# A minibinder against the helical surface of LutR

A phenylalanine, set on a helix among leucine, isoleucine and threonine side chains, marked the binding site on LutR, an HTH-type transcriptional regulator from Flavobacteriaceae.

Target sequence: MKTEILPKNENDALQKEIISKIRDYINYKNLEPGDKLPSERKLSESFEVSRSNVREAIQTLEYYGLLKSKPQSGTFVADIGSVALNGMITDILRLEKPDFKSLVETRILLELKTVRLAALRRTKEELKEIEEALEAYSKKVMNGEDAVQEDLLFHLAIAKASGNSTINTFMLTITPEIITNFAKYHVCDKNIAFIGIQEHRDIYEAIKNQDPQLAKEKMKVHFKMLYQYCYNIKD

Starting minibinder, 72 residues with three helices: RKKRISYSEFQAGFEAMKREFVDIMTSDDDDDDDDDDEVDKLLDLLNNPNSALYRVFLDIFLKLLEEYERNQ

The predicted pose of the binder on its target:
């Protein structure tokens, strides 16, 4: 029966949460290979979950060779390279994507910086690319079509025009998850989308006029609607 | 023969990469009140292992270490 599989999927989400907290504890306390993890009881109290859930998470990490239990002595961090330990825990955790809230917060932080830099550093060709992305976005919105990809292409063109390869790399790394999640949260609401055309145009004009402070201000206005829709700073 | 990086060495390198990123993100900002909130949010995300920003950092750092170890 397929219905029995669904409860196990919910248990998988809880197990990943507990595994993530164990990873966080190891990193935060600077535990080294051979160091002892707190008892299952102490972890269950700290993580506010049942002891059986903690034991299952520990058993998962033992199965992958990341933790070692010694009878009557406790649970220890395995003696493997730190890159392998963190990489394997990260691989286990990557079955679920970062939540949409953290994606939005990350996007806002990166783009408030890139929009200022684009206004300072953009070339004429980069400006043309931003303009073309604006027109593609506007066309989709005016046709009542999903414009999530065109919205992101506009923002990626700005990131390219910023001239900062590190920030641009971060933007490119999170983009697939933004596309997937952004459509779910109704960025393309028709009335909001028409306001979005003017917001994109205002950002473009600030970059064209090489006004970094205005570009940042217009980008903040643009993100305010998204921020309230997806994440509420004061509420 | 490849030399394994200790967990302490990993942490030091990862924290150094975080500091460089903060320097990049804060280098040209003015004294806008929103800018103070942005710095606080940046630090919150960099210190939260489940945030998108932290995970991007970790992924990039692990790739750099893999390249370093391959070139030994």
């Amino acid at each position: 029966m397929k219905t029995e599989i669904l409860p196990k999927n919910e248990n998988d989400a809880l197990q990943k949460e507990i595994i993530s907290k164990i990873r966080d504890y190891i990193n935060y306390k600077n535990l080294e290979p051979g160091d002892k993890l707190p008892s299952e009881r102490k972890l269950s109290e700290s993580f506010e979950v049942s002891r059986s859930n903690v034991r299952e998470a520990i058993q998962t990490l033992e199965y992958y060779g990341l933790l070692k239990s010694k009878p009557q002595s406790g649970t220890f961090v395995a003696d493997i390279g730190s890159v392998a330990l963190n990489g394997m825990i990260t691989d286990i955790l990557r079955l679920e994507k970062p939540d949409f809230k953290s994606l939005v917060e990350t996007r806002i932080l990166l783009e408030l910086k890139t929009v200022r830099l684009a206004a300072l550093r953009r070339t004429k060709e980069e400006l043309k690319e931003i303009e073309e992305a604006l027109e593609a976005y506007s066309k989709k919105v005016m046709n009542g079509e999903d414009a999530v990809q065109e919205d992101l292409l506009f923002h990626l063109a700005i990131a390219k025009a910023s001239g900062n390869s590190t920030i641009n790399t971060f933007m490119l790394t999170i983009t697939p998850e933004i596309i997937t999640n952004f459509a779910k949260y109704h960025v393309c609401d028709k009335n909001i989308a028409f306001i979005g055309i003017q917001e994109h145009r205002d950002i473009y004009e600030a970059i064209k006029n090489q006004d970094p402070q205005l570009a940042k201000e217009k980008m903040k206005v643009h993100f305010k609607m998204l921020y309230q829709y997806c994440y509420n700073i004061k509420d | 023969r490849k030399k394994r990086i200790s967990y302490s060495e990993f942490q030091a390198g990862f924290e150094a990469m975080k500091r460089e990123f903060v320097d990049i993100m804060t280098s040209d900002d003015d004294d806008d009140d929103d800018d103070d909130d942005e710095v606080d949010k940046l630090l919150d995300l960099l210190n939260n292992p489940n945030s998108a920003l932290y995970r991007v950092f970790l992924d990039i750092f692990l790739k750099l270490l893999e390249e370093y170890e391959r070139n030994q």

All structures here were predicted, and every binding outcome was computed from them rather than measured.

At the start, binder F21 in helix 1 and L53, V56, F57 and I60 in helix 3 gathered around that phenylalanine, target F170. Binder helix 2 ran past target E105, L109 and K216. Each candidate was built on the current lead, initially the starting design, and compared with it.

## The charged loops

D29N, in the acidic loop after binder helix 1, left computed binding about level. The aspartate had only grazed target K113, whereas the neutral asparagine hydrogen-bonded to it. The pose shifted too: binder R4 gained a salt bridge to target E32, while binder I5 and Y7 lost contacts. These changes may have cancelled out, and the mutation was dropped.

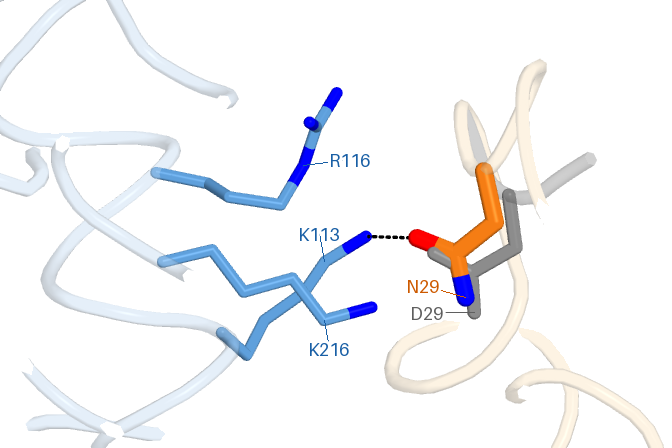
D29N with target K113, R116 and K216, showing the old side chain in gray, the new one in orange and target residues in blue. Here and below, any dashes link polar atoms that lie close in one sampled model; the description keeps to bonds found in a majority of the models.

R4E, a charge reversal in the binder's N-terminal loop, was predicted to be harmless but no help. The arginine had rested against target G81, and the glutamate found no lasting partner. A new salt bridge from binder D34 to target K216 perhaps compensated. R4 stayed.

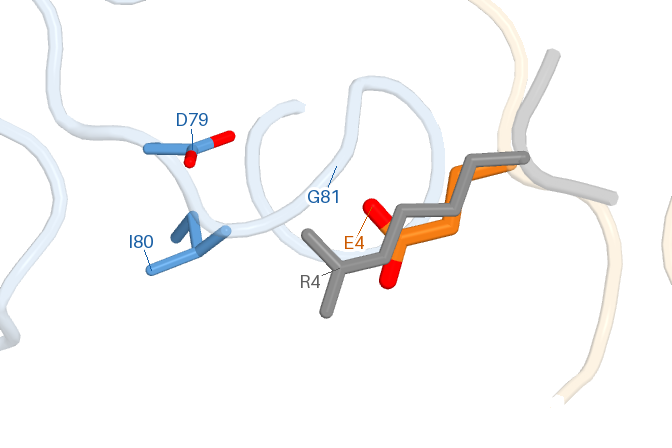
R4E with target D79, I80 and G81.

## Helix 3 and the connecting loops

With D59K, in helix 3, the modelled interaction got stronger. The aspartate's salt bridge to target R94 gave way, in a shifted pose, to lysine packing against target Y63, Y64 and T173. Its long hydrocarbon stem probably suited those aromatic rings better than a short carboxylate would. Binder Y7 also moved from target I26 and N27 to G87 and D91, and binder R4 paired with target D79. This candidate became the current lead.

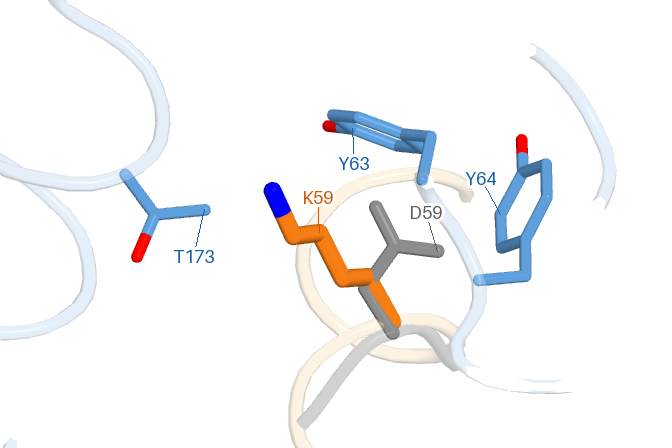
D59K with target Y63, Y64 and T173, the old binder laid onto the new pose.

D29N, tried on this new background, made no appreciable difference to the score. This time the asparagine formed no steady contact in place of the aspartate's faint touch on target K113, and binder M25 slipped off target L109. The aspartate was retained.

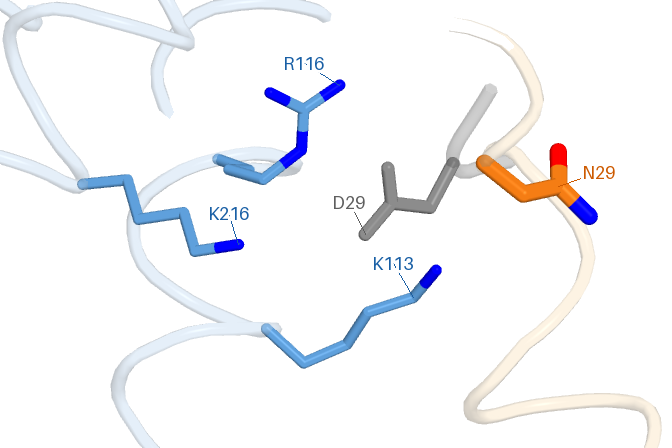
D29N with target K113, R116 and K216.

E20N in helix 1 and F57A in helix 3 came together, and computed binding went up. Position 20 had no stable target contact before or after, while alanine 57 still reached target F170, as the phenylalanine had. Binder F21 gained packing on target L110, and binder K41 on target L109, although binder M25, L42 and L65 lost contacts. Removing a bulky ring may have let the helices settle differently, but neither mutation was tested alone. Both were carried forward.

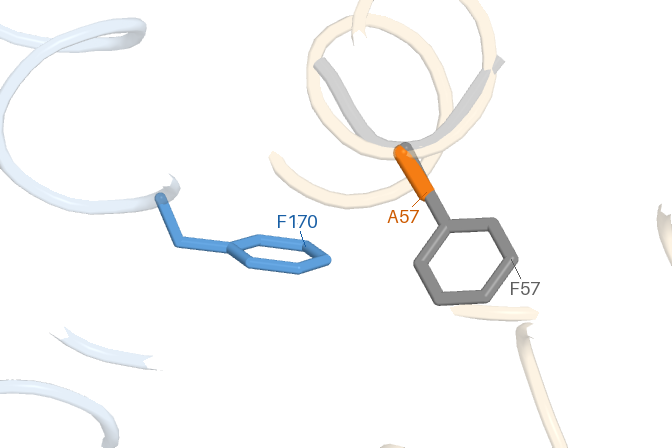
F57A beside target F170.

The helix 3 pair K59L and E69K tied with the current lead by the score. Leucine 59 lay against target Y63, Y64 and T173, much as lysine had. Lysine 69 packed on target I80, where the glutamate had only skimmed target D79. This suggested that packing mattered more than positive charge at 59, though the second mutation clouded that inference. Neither was kept.

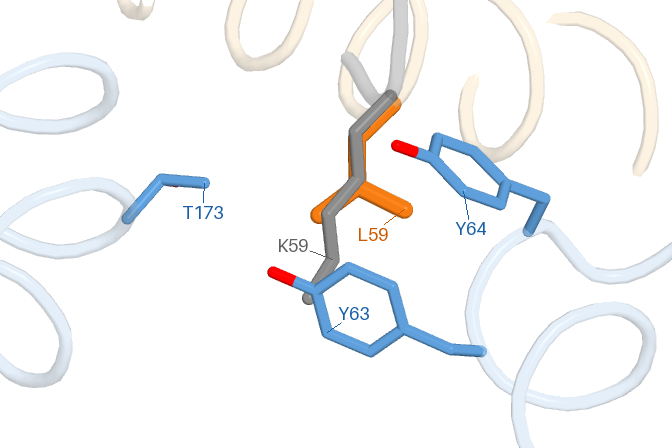
K59L with target Y63, Y64 and T173.

L53K, early in helix 3, sent computed binding sharply down. The leucine had packed against target T106 and F170, with a backbone hydrogen bond to T106. The variant could not be placed reliably, so its contacts were unknown. Burying a charge in this largely nonpolar patch was the likely cost, and leucine stayed.

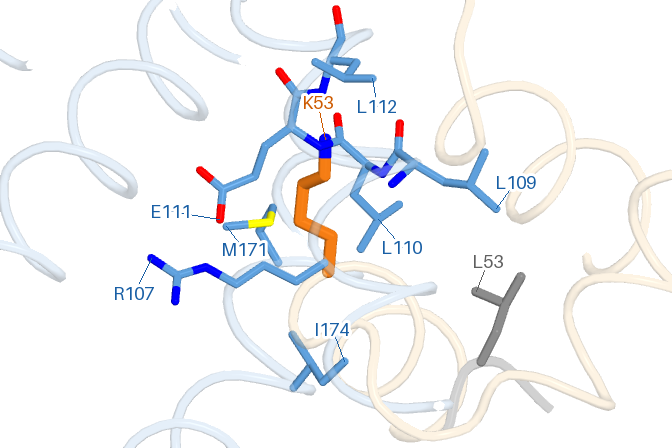
L53K laid onto the earlier design's pose, with target R107, L109, L110, E111, L112, M171 and I174.

A57M, in helix 3, was predicted to be neutral. Methionine touched target F170 just as alanine did, and new contacts from binder R4 and E66 around target D79 and I80 brought no clear advantage. The position apparently had room for a longer, flexible side chain. Alanine remained.

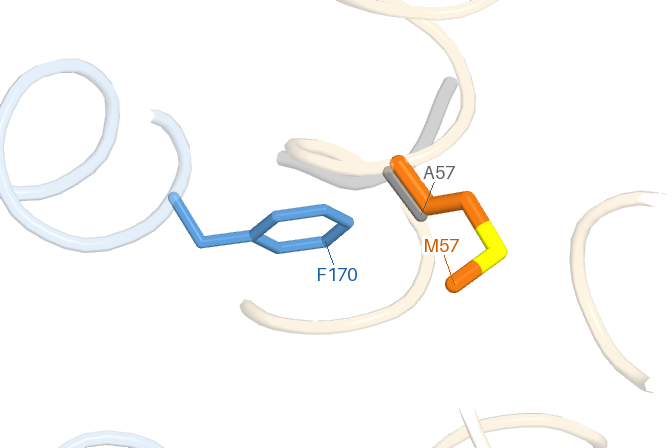
A57M beside target F170.

The modelled interaction became far weaker with P49V, in the loop leading into helix 3. The proline had only brushed target L95, and the variant yielded no trustworthy pose, so contacts did not explain the loss. Proline's restricted backbone may have held the turn that positioned the helix. The mutation was discarded.

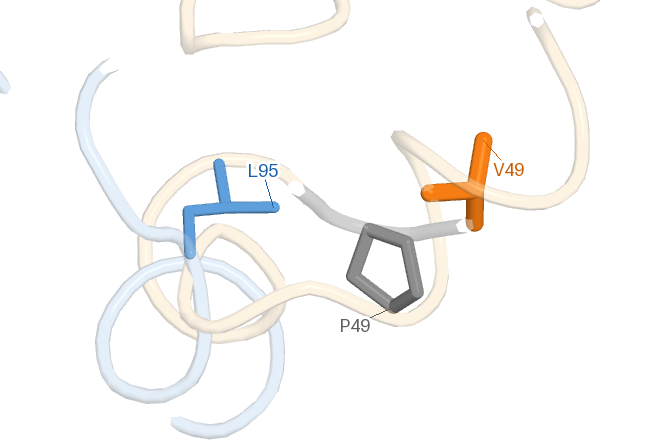
P49V laid onto the earlier design's pose, with target L95.

## Helices 1 and 2 and the acidic loop

K41L, in helix 2, was predicted to be helpful. The lysine had packed on target L109; leucine kept that contact and added target E105, while binder L42 regained target L109. A branched nonpolar side chain plausibly fitted this stretch of helix better, despite the glutamate nearby. The mutation joined the current lead.

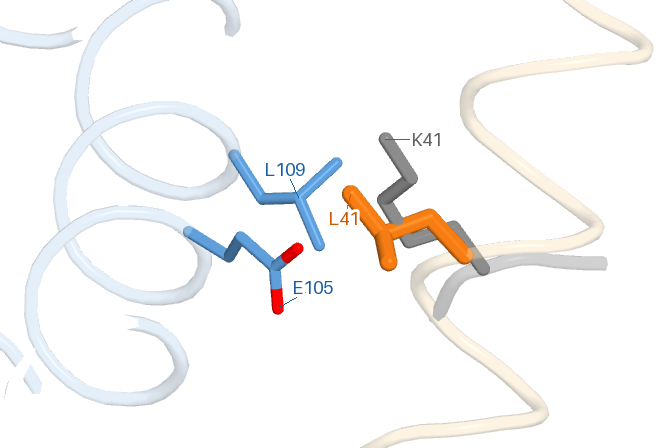
K41L with target E105 and L109.

A candidate combining F21M in helix 1 with E38K in helix 2 was inferior by the score. Binder F21 had spanned target L110, T166 and F170, but methionine held only F170. Lysine 38 still lay on target L109 but lost the salt bridge to target K216. Either loss could have been responsible, and both mutations were dropped.

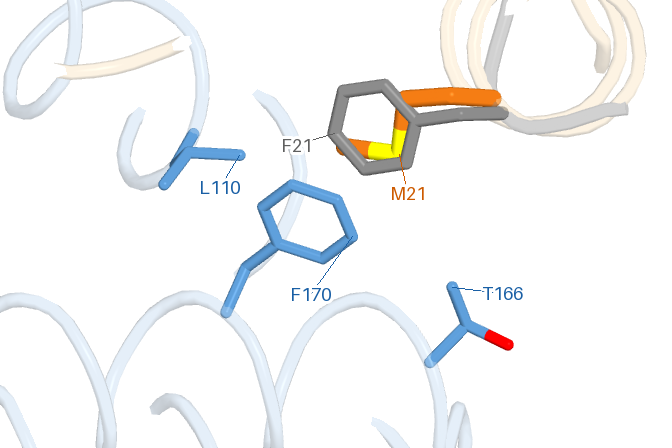
F21M with target L110, T166 and F170.

Computed binding hardly moved when the loop mutation D29N was applied to the current lead. By now the aspartate formed a salt bridge with target R121. Asparagine gave that up, and binder D30 lost its hold on target K113 and R116. Such ion pairs on a presumably flexible loop seemed to contribute little. D29 was kept.

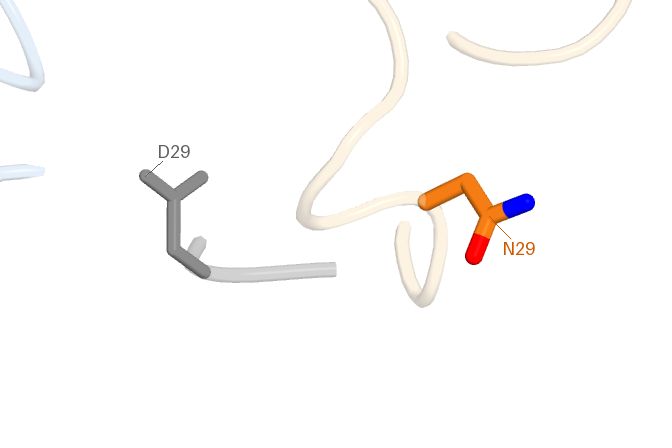
D29N, the old binder laid onto the new pose, with no target residue close enough to draw.

Together, E38D in helix 2 and A57L in helix 3 were predicted to be very harmful. The shorter aspartate kept the charge but scarcely reached target L109, L112 and K216, losing the glutamate's packing and salt bridge. Leucine 57 still contacted target F170. Binder D34 picked up target K216, while binder D29 and D30 lost salt bridges. Lost reach at 38 or an awkward branched shape at 57 might explain the fall, but the two were not separated. Neither was adopted.

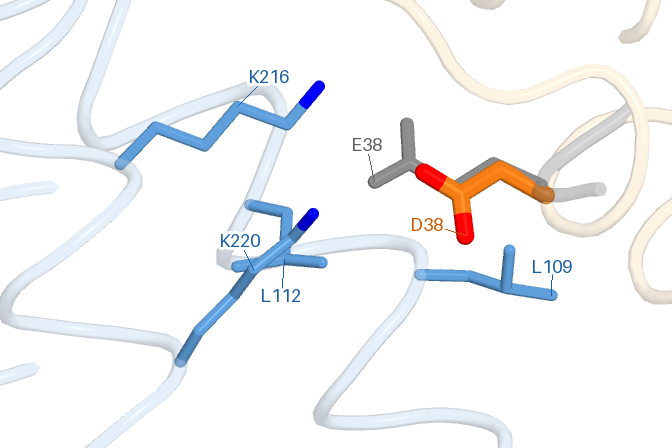
E38D with target L109, L112, K216 and K220.

## The F170 patch and the N-terminal loop

V56A, in helix 3, left the modelled interaction about as strong as before. Valine had touched target F170, T173 and I174, and the smaller alanine let go of I174 alone. That contact appeared dispensable, but with nothing gained, valine stayed.

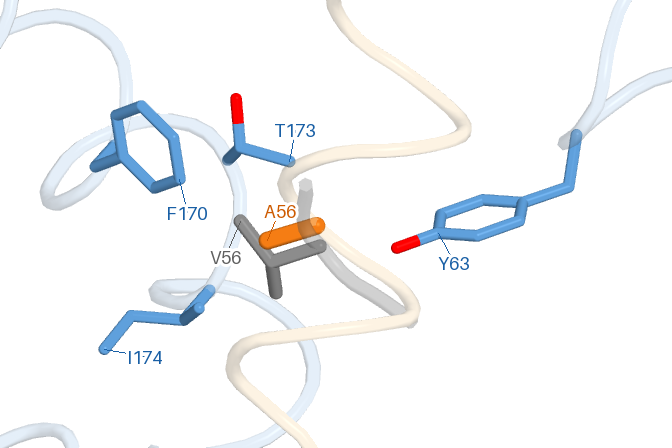
V56A with target Y63, F170, T173 and I174.

I5V, in the N-terminal loop, was neither superior nor inferior by the score. Both side chains made only glancing contact with target A84, so trimming a carbon probably changed little. The mutation was not retained.

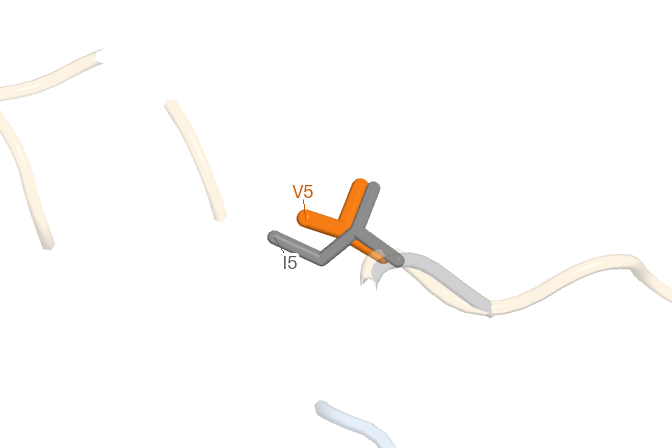
I5V, with no target residue close enough to draw.

## The whole interface

The best design carried E20N, K41L, F57A and D59K. It was far superior to the start by the score, and its interface was predicted with confidence.

Final sequence: RKKRISYSEFQAGFEAMKRNFVDIMTSDDDDDDDDDDEVDLLLDLLNNPNSALYRVALKIFLKLLEEYERNQ

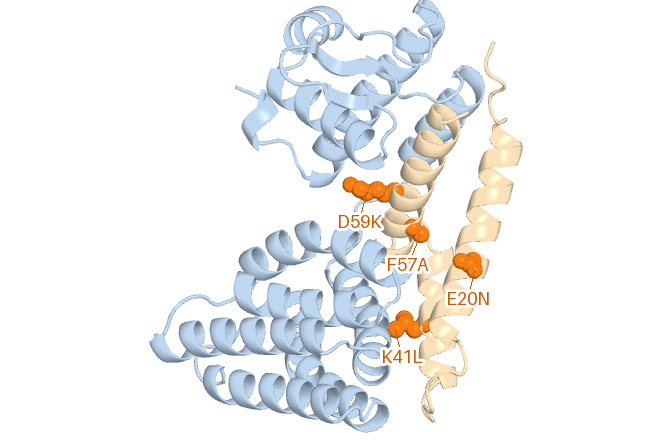
The final complex, target in pale blue and binder in pale orange, with side chains that differ from the start as orange spheres.

The predictions favored a nonpolar cluster around target F170: leucine at binder 53 and phenylalanine at 21, supported by M17, V56 and I60. Alanine sufficed at binder 56, and alanine or methionine at 57. Target Y63, Y64 and T173 suited a side chain with hydrocarbon reach at binder 59, such as lysine or probably leucine. Along target E105 and L109, the models preferred leucine at binder 41, with glutamate at 38 extending to target K216. Binder loop positions 4, 5 and 29 tolerated the mutations tried.

The predictions argued against lysine at binder 53, aspartate at 59 and valine in place of P49. They also suggested caution over shortening or reversing the charge of E38, removing the F21 ring or placing leucine at 57, although each of these was seen only alongside another mutation.